# Mutating a minibinder against NrdI

The target was the SPbeta prophage-derived protein NrdI from Bacillus subtilis.

Target sequence: MTYESKTGNVKRFVKALQQEFDVEAIEITDDTIINQEFIHITYTIGFGEVPERTLSFINKNKNKIRGVAVSGNKVWGDNYGLAGDKLSAKFHTPLLLKFELSGTKQDLQKIIQEVQLIDKHNTKLDQAQ

Starting binder: MRAKNIDDLIEIILRKYGIPDTAEARRFLRLFNAAFRRKYGKDASLDPDLFIRWIRTQDGNMQ

Computed backbone of the complex, before any changes:
């Protein structure tokens, strides 16, 4: 999986995820390129907008993305997690989860299930090569 | 844009962006103002356009 975090909410979610499931997680940079199927987890800027680094990263890797999850805040009403909806529409990839702040245990279980499905698919592809 | 004080600016933002007027939403906008004051040395009501542009570059969870 890949992620972007600014104030630590997404990073704490990813760290909690890694405590329950053996998964590789990459905090993206401006130059990150991914060679296998992945999901991306991002925060939202302002009231529900997509961070620029996330947008650029997904655009460069759009043929391998299989889903997005977004951390937001329900305090913003209809703007909550809108970045996830925008990414899903733009890149034709599932919005897997909107979660608040660092997420809940139920949020972790949802993402573990999605990563397991993607890892199972990637393992079959790697074995065929 | 011009605002008389931080409370006036908060009401303008809530209306403009369709944010529910709740104590929690107002609390988060006051937290943004506190951070804005630390960064720019002035209250958000004195420069509302800069405040809004700046918020739109910040993590919405403010943590």
């Amino acid at each position: 999986m890949t992620y972007e975090s600014k104030t630590g909410n997404v990073k704490r979610f990813v760290k909690a995820l890694q405590q329950e499931f053996d998964v590789e997680a990459i905090e993206i940079t401006d130059d990150t390129i991914i060679n296998q199927e992945f999901i991306h987890i991002t925060y939202t800027i302002g009231f529900g907008e997509v961070p620029e680094r996330t947008l650029s990263f997904i655009n460069k890797n759009k043929n391998k993305i299989r889903g997005v999850a977004v951390s937001g805040n329900k305090v913003w009403g209809d703007n909550y997690g809108l970045a996830g909806d925008k990414l899903s529409a733009k890149f034709h990839t599932p919005l897997l989860l909107k979660f608040e702040l660092s997420g809940t245990k139920q949020d972790l279980q949802k993402i573990i299930q999605e990563v397991q499905l993607i890892d199972k698919h990637n393992t079959k592809l790697d074995q065929a090569q | 844009m011009r605002a008389k004080n931080i409370d006036d600016l908060i009401e303008i933002i809530l209306r403009k962006y369709g944010i529910p007027d709740t104590a929690e939403a107002r609390r988060f906008l006051r937290l943004f103002n506190a951070a804005f004051r630390r960064k720019y040395g002035k209250d958000a009501s004195l420069d509302p356009d800069l405040f809004i542009r700046w918020i739109r570059t910040q993590d919405g969870n403010m943590q």

All structures and outcomes here were computed rather than measured, with each mutation judged by comparing predicted interfaces.

## 1. E24W

The binder's E24, in helix 2, rested against target V75. With tryptophan there, the mutant ranked level with the starting design, which remained the baseline. The large ring only grazed V75, apparently finding little extra surface to cover.

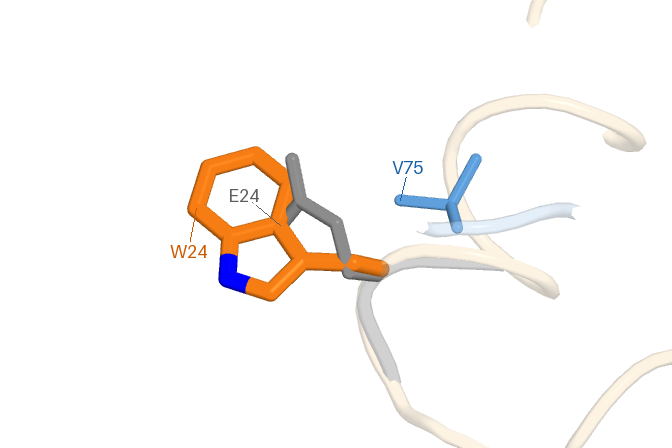
E24W beside target V75, with the old side chain gray, the new one orange and the target blue. Here and below, any dashes link polar atoms that lie close in one sampled model; the text goes by what most predictions agree on, which may be fewer bonds.

## 2. Q58Y

Q58, in the binder's C-terminal loop, shared a backbone hydrogen bond with target G46. Tyrosine was predicted to be harmless but offered no gain, and was not kept. Its placement was too uncertain to interpret.

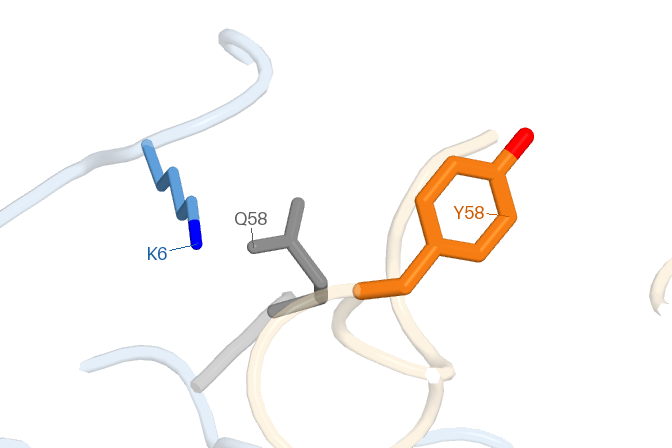
Q58Y near target K6.

## 3. Q63V

The binder's last residue, Q63, hydrogen-bonded to target T7 through its backbone. Valine left the ranking about the same, and the baseline stood. Its backbone bonded to target T7 and N9, but lost contacts at binder I13, I55 and T57 may have offset the added bond.

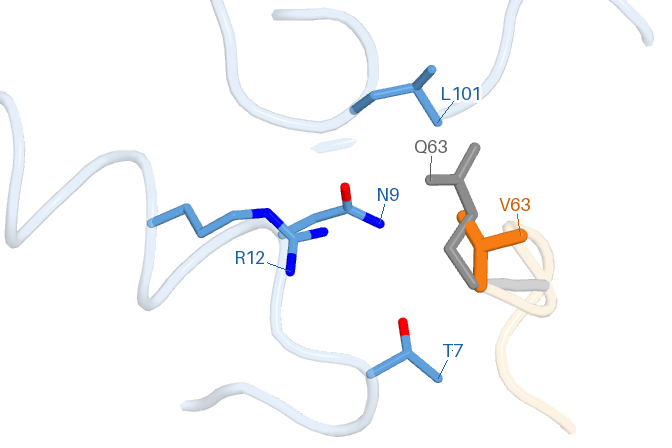
Q63V with target T7, N9, R12 and L101.

## 4. I19V and P20V

In the loop after the binder's first helix, I19 lay against target F47 and W76, and P20 against target G77. Changing both to valine was expected to reduce affinity, and the pair was dropped. Neither valine could be placed reliably, leaving the cause unclear.

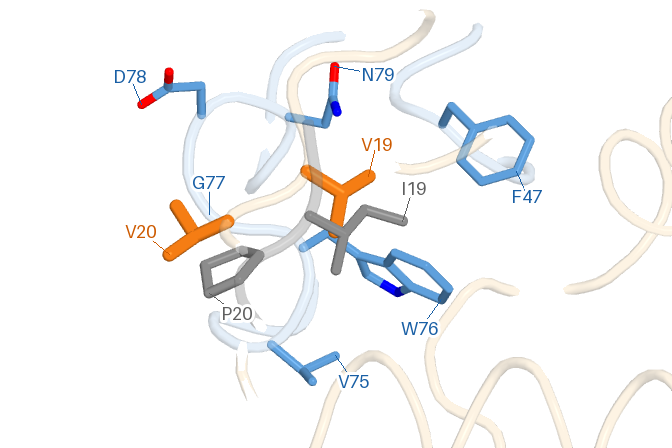
I19V and P20V with target F47 and V75 through N79.

## 5. P20V

This mutant replaced only the binder proline that touched target G77. Predicted affinity hardly moved, so proline stayed. V20 made no consistent target contact, suggesting that the G77 contact was dispensable and that the previous loss involved I19V, alone or in combination.

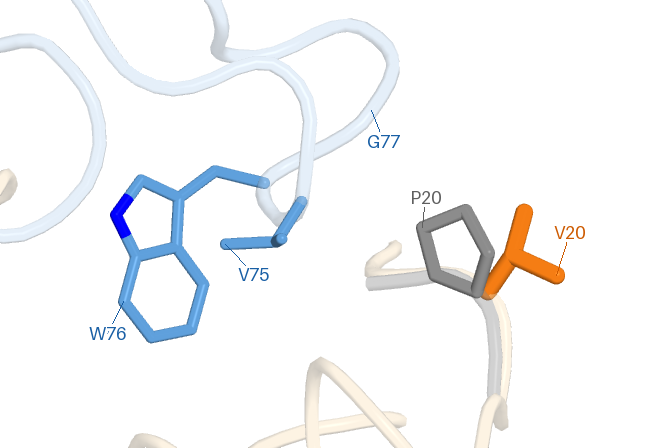
P20V near target V75, W76 and G77.

## 6. G60M

G60, in the binder's C-terminal loop, used its backbone to hydrogen-bond with target T44 and W76. With methionine, the modelled interface improved, and the mutant became the baseline. M60 kept those bonds while nestling against target I45, G46, F47 and W76. Its flexible, nonpolar side chain probably filled hydrophobic space that glycine had left empty, outweighing a lost bond between binder I55 and target G46.

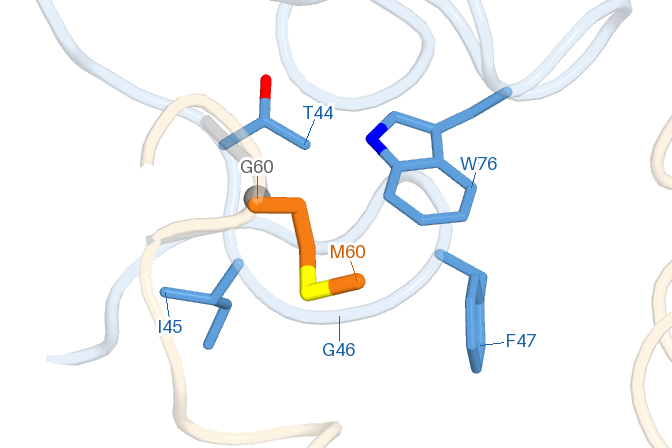
G60M among target T44, I45, G46, F47 and W76.

## 7. Y17F

Y17, in binder helix 1, leaned on target F47, and its backbone bonded to target N79. Phenylalanine ranked about equally and was not adopted. It preserved both interactions, so the tyrosine hydroxyl seemed to contribute little.

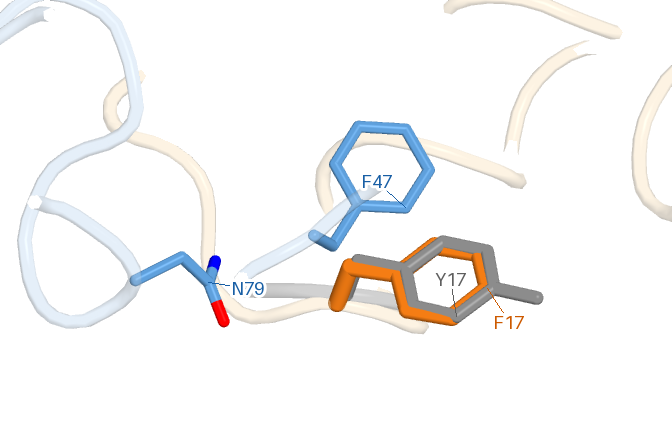
Y17F beside target F47 and N79.

## 8. M62L

M62, in the binder's C-terminal loop, had no lasting contact with the target. The leucine mutant ranked slightly higher and was carried forward. L62 formed a hydrogen bond to target N73. Because this came from the backbone, the branched side chain may have helped indirectly, by adjusting the loop's shape.

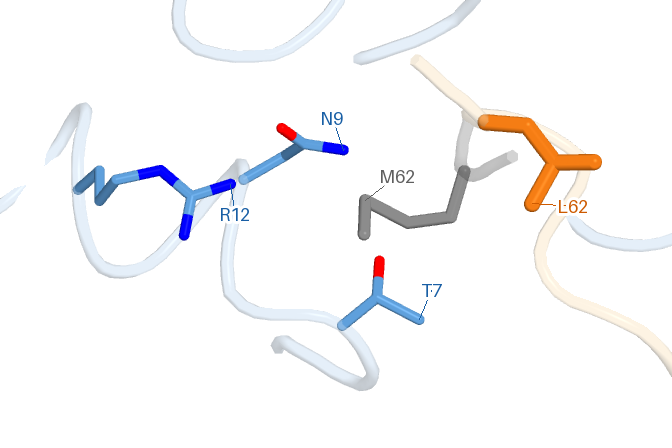
M62L with target T7, N9 and R12.

## 9. F28A and F32L

In binder helix 2, F28 pressed on target V75 and W76, while F32 only brushed W76. The double mutant was expected to be a stronger binder and became the baseline. A28 retained both neighbors, and L32 settled against W76. Binder I55 also regained its bond to target G46, although binder L62 lost its bond to target N73. Less bulk may have allowed a closer fit, but neither mutation could be credited separately.

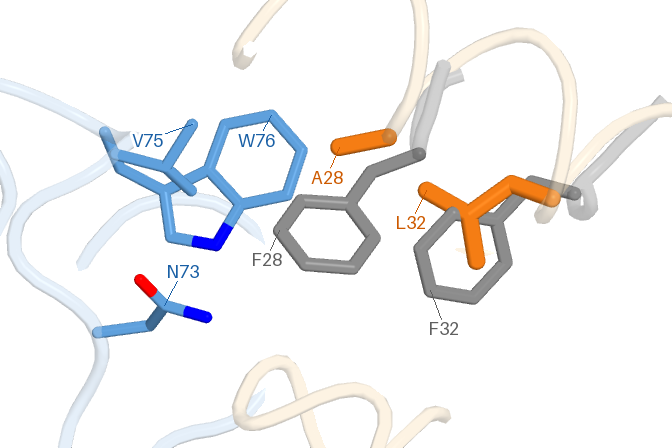
F28A and F32L with target N73, V75 and W76.

## 10. E24L

By now, E24 in binder helix 2 only skimmed target V75. Leucine made no appreciable difference to the ranking and was set aside. Its contact was just as faint, which, together with the tryptophan result, suggested a position too peripheral to matter much.

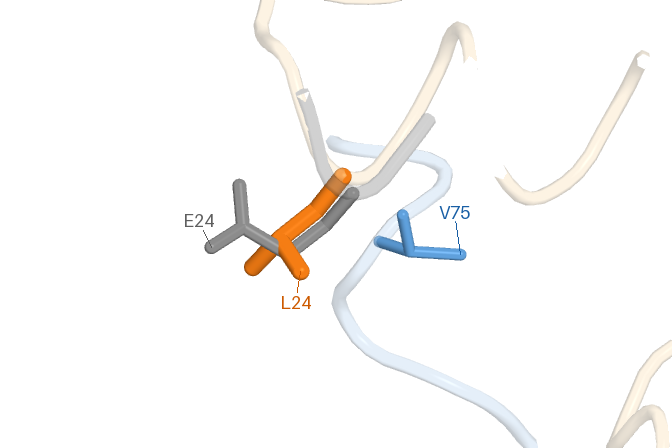
E24L beside target V75.

## 11. I55M and L62S

I55, in binder helix 3, touched target F47 and shared a backbone bond with target G46, while the binder's loop residue L62 now lay against target W76. Mutating both was predicted to be very harmful, and the baseline was retained. M55 still reached F47 but lost the bond, and S62 left W76, merely grazing target T7. Binder L32 also lost W76, and binder M60 its bond to target T44. Weaker hydrophobic packing was a plausible cause, though each mutation's share was unknown.

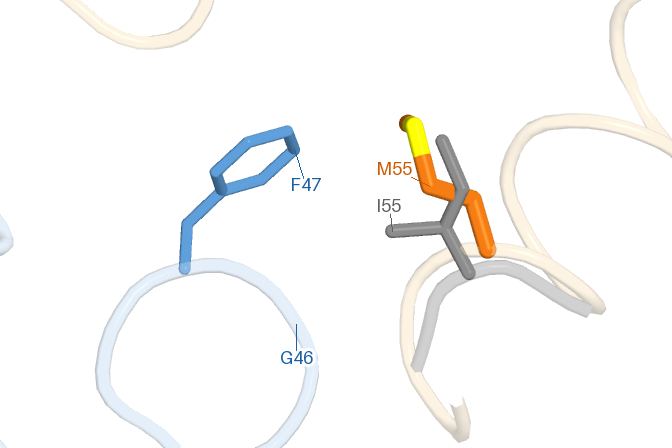
I55M beside target G46 and F47.

## 12. Q63V

In the current baseline, the backbone of the binder's terminal Q63 bonded to both target T7 and N9. Valine ranked lower this time and was discarded. It kept those bonds and added contact with target L101, but binder R56 lost its packing and salt bridge with target E49. That loss may have tipped the balance, particularly as the N9 bond was no longer a gain.

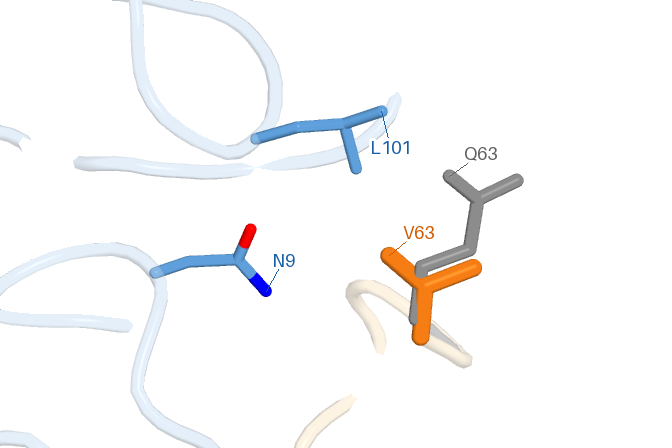
Q63V with target N9 and L101.

## 13. A28W

A28, in binder helix 2, sat against target V75 and W76. With tryptophan, the modelled interface deteriorated sharply, so alanine stayed. W28 touched the same residues, but binder L32 lost contact with W76 and binder Q63 lost its bond to target T7. The ring probably crowded the site, consistent with the gain when positions 28 and 32 both shrank.

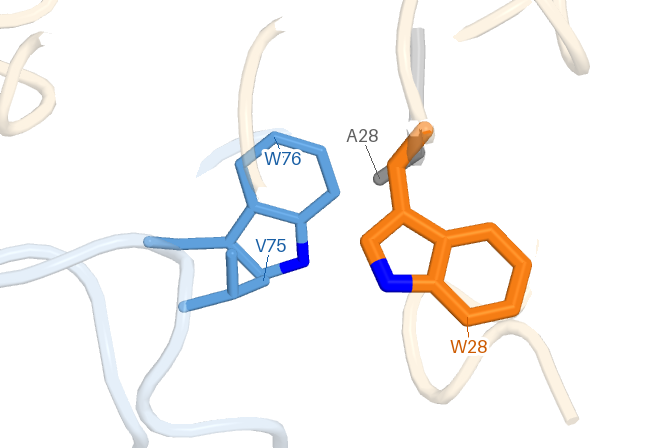
A28W beside target V75 and W76.

## 14. I19V

The binder's loop residue I19 still contacted target F47 and W76. Shortening it to valine was expected to enhance affinity, and this mutant became the baseline. V19 held both contacts, while binder P20 reached W76 and binder I52 reached F47, which binder M60 no longer touched. The smaller side chain may have let its neighbors approach. The contrast with mutant 4 suggested that this depended on keeping P20, on the mutations adopted since, or on both.

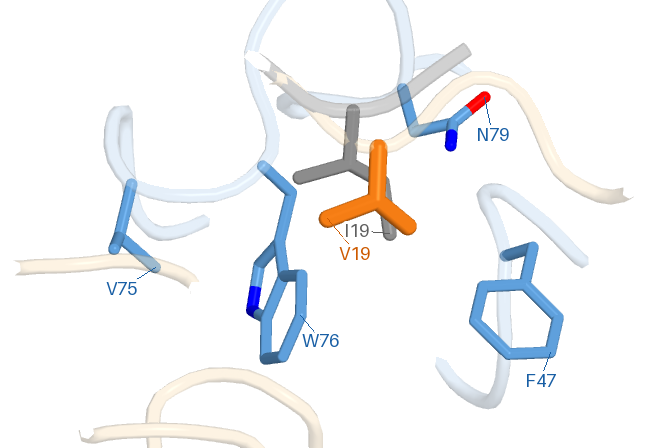
I19V with target F47, V75, W76 and N79.

## 15. Y17F and N61Q

Y17, in binder helix 1, contacted target F47 and N79. The binder's loop residue N61 fitted against target N9, G72 and L101, hydrogen-bonding to target S71 and the backbone of G72 and N73. The double mutant was expected to be a far weaker binder and was rejected.

F17 kept tyrosine's contacts. The longer Q61 side chain still bonded to S71 but traded the backbone of G72 and N73 for that of L101, and binder P20, A28 and I52 each lost some packing. Since Y17F had been neutral on an earlier baseline, glutamine's extra length was the likelier cause, although N61Q was never tested alone.

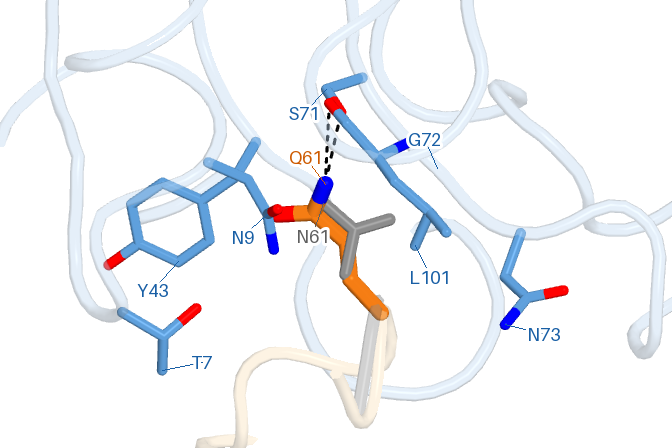
N61Q among target T7, N9, Y43, S71, G72, N73 and L101.

## The final design and what the target wants

The best design was mutant 14, which carried I19V, F28A, F32L, G60M and M62L. It ranked far higher than the start, and its interface was predicted with confidence.

Final binder: MRAKNIDDLIEIILRKYGVPDTAEARRALRLLNAAFRRKYGKDASLDPDLFIRWIRTQDMNLQ

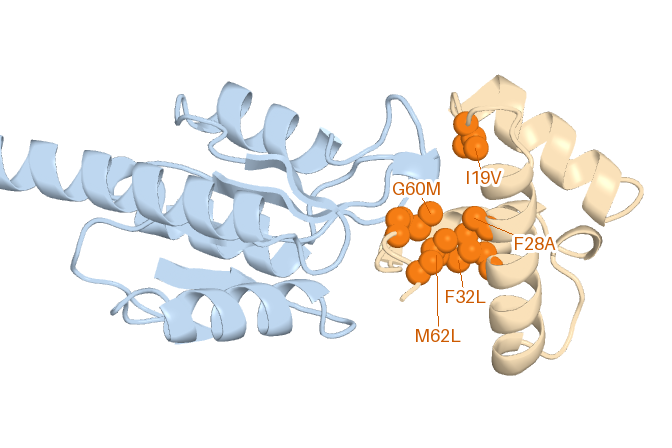
The final complex, with the target pale blue, the binder pale orange and side chains that differ from the start as orange spheres.

The predictions favored closely fitted nonpolar side chains around target F47 and W76. Binder I13, Y17, V19, I52 and I55 covered F47, while V19, P20, A28, L29, L32, M60 and L62 surrounded W76. Methionine was preferred over glycine at binder position 60, alanine and leucine as a pair at 28 and 32, and leucine slightly at 62. Valine at 19 helped in the later background, with P20 intact.

Polar contacts came mostly from the binder's C-terminal stretch: positively charged R56 paired with target E49, D59 bonded to target T7, the short amide of N61 reached target S71 through N73, and the binder's backbone met that of target T44 and G46.

The substitutions tried at binder positions 17, 20, 24, 58 and 63 offered no predicted gain. The models argued against a bulky ring at 28, valine at 63 in the later background, and the pairs I19V with P20V, I55M with L62S, and Y17F with N61Q.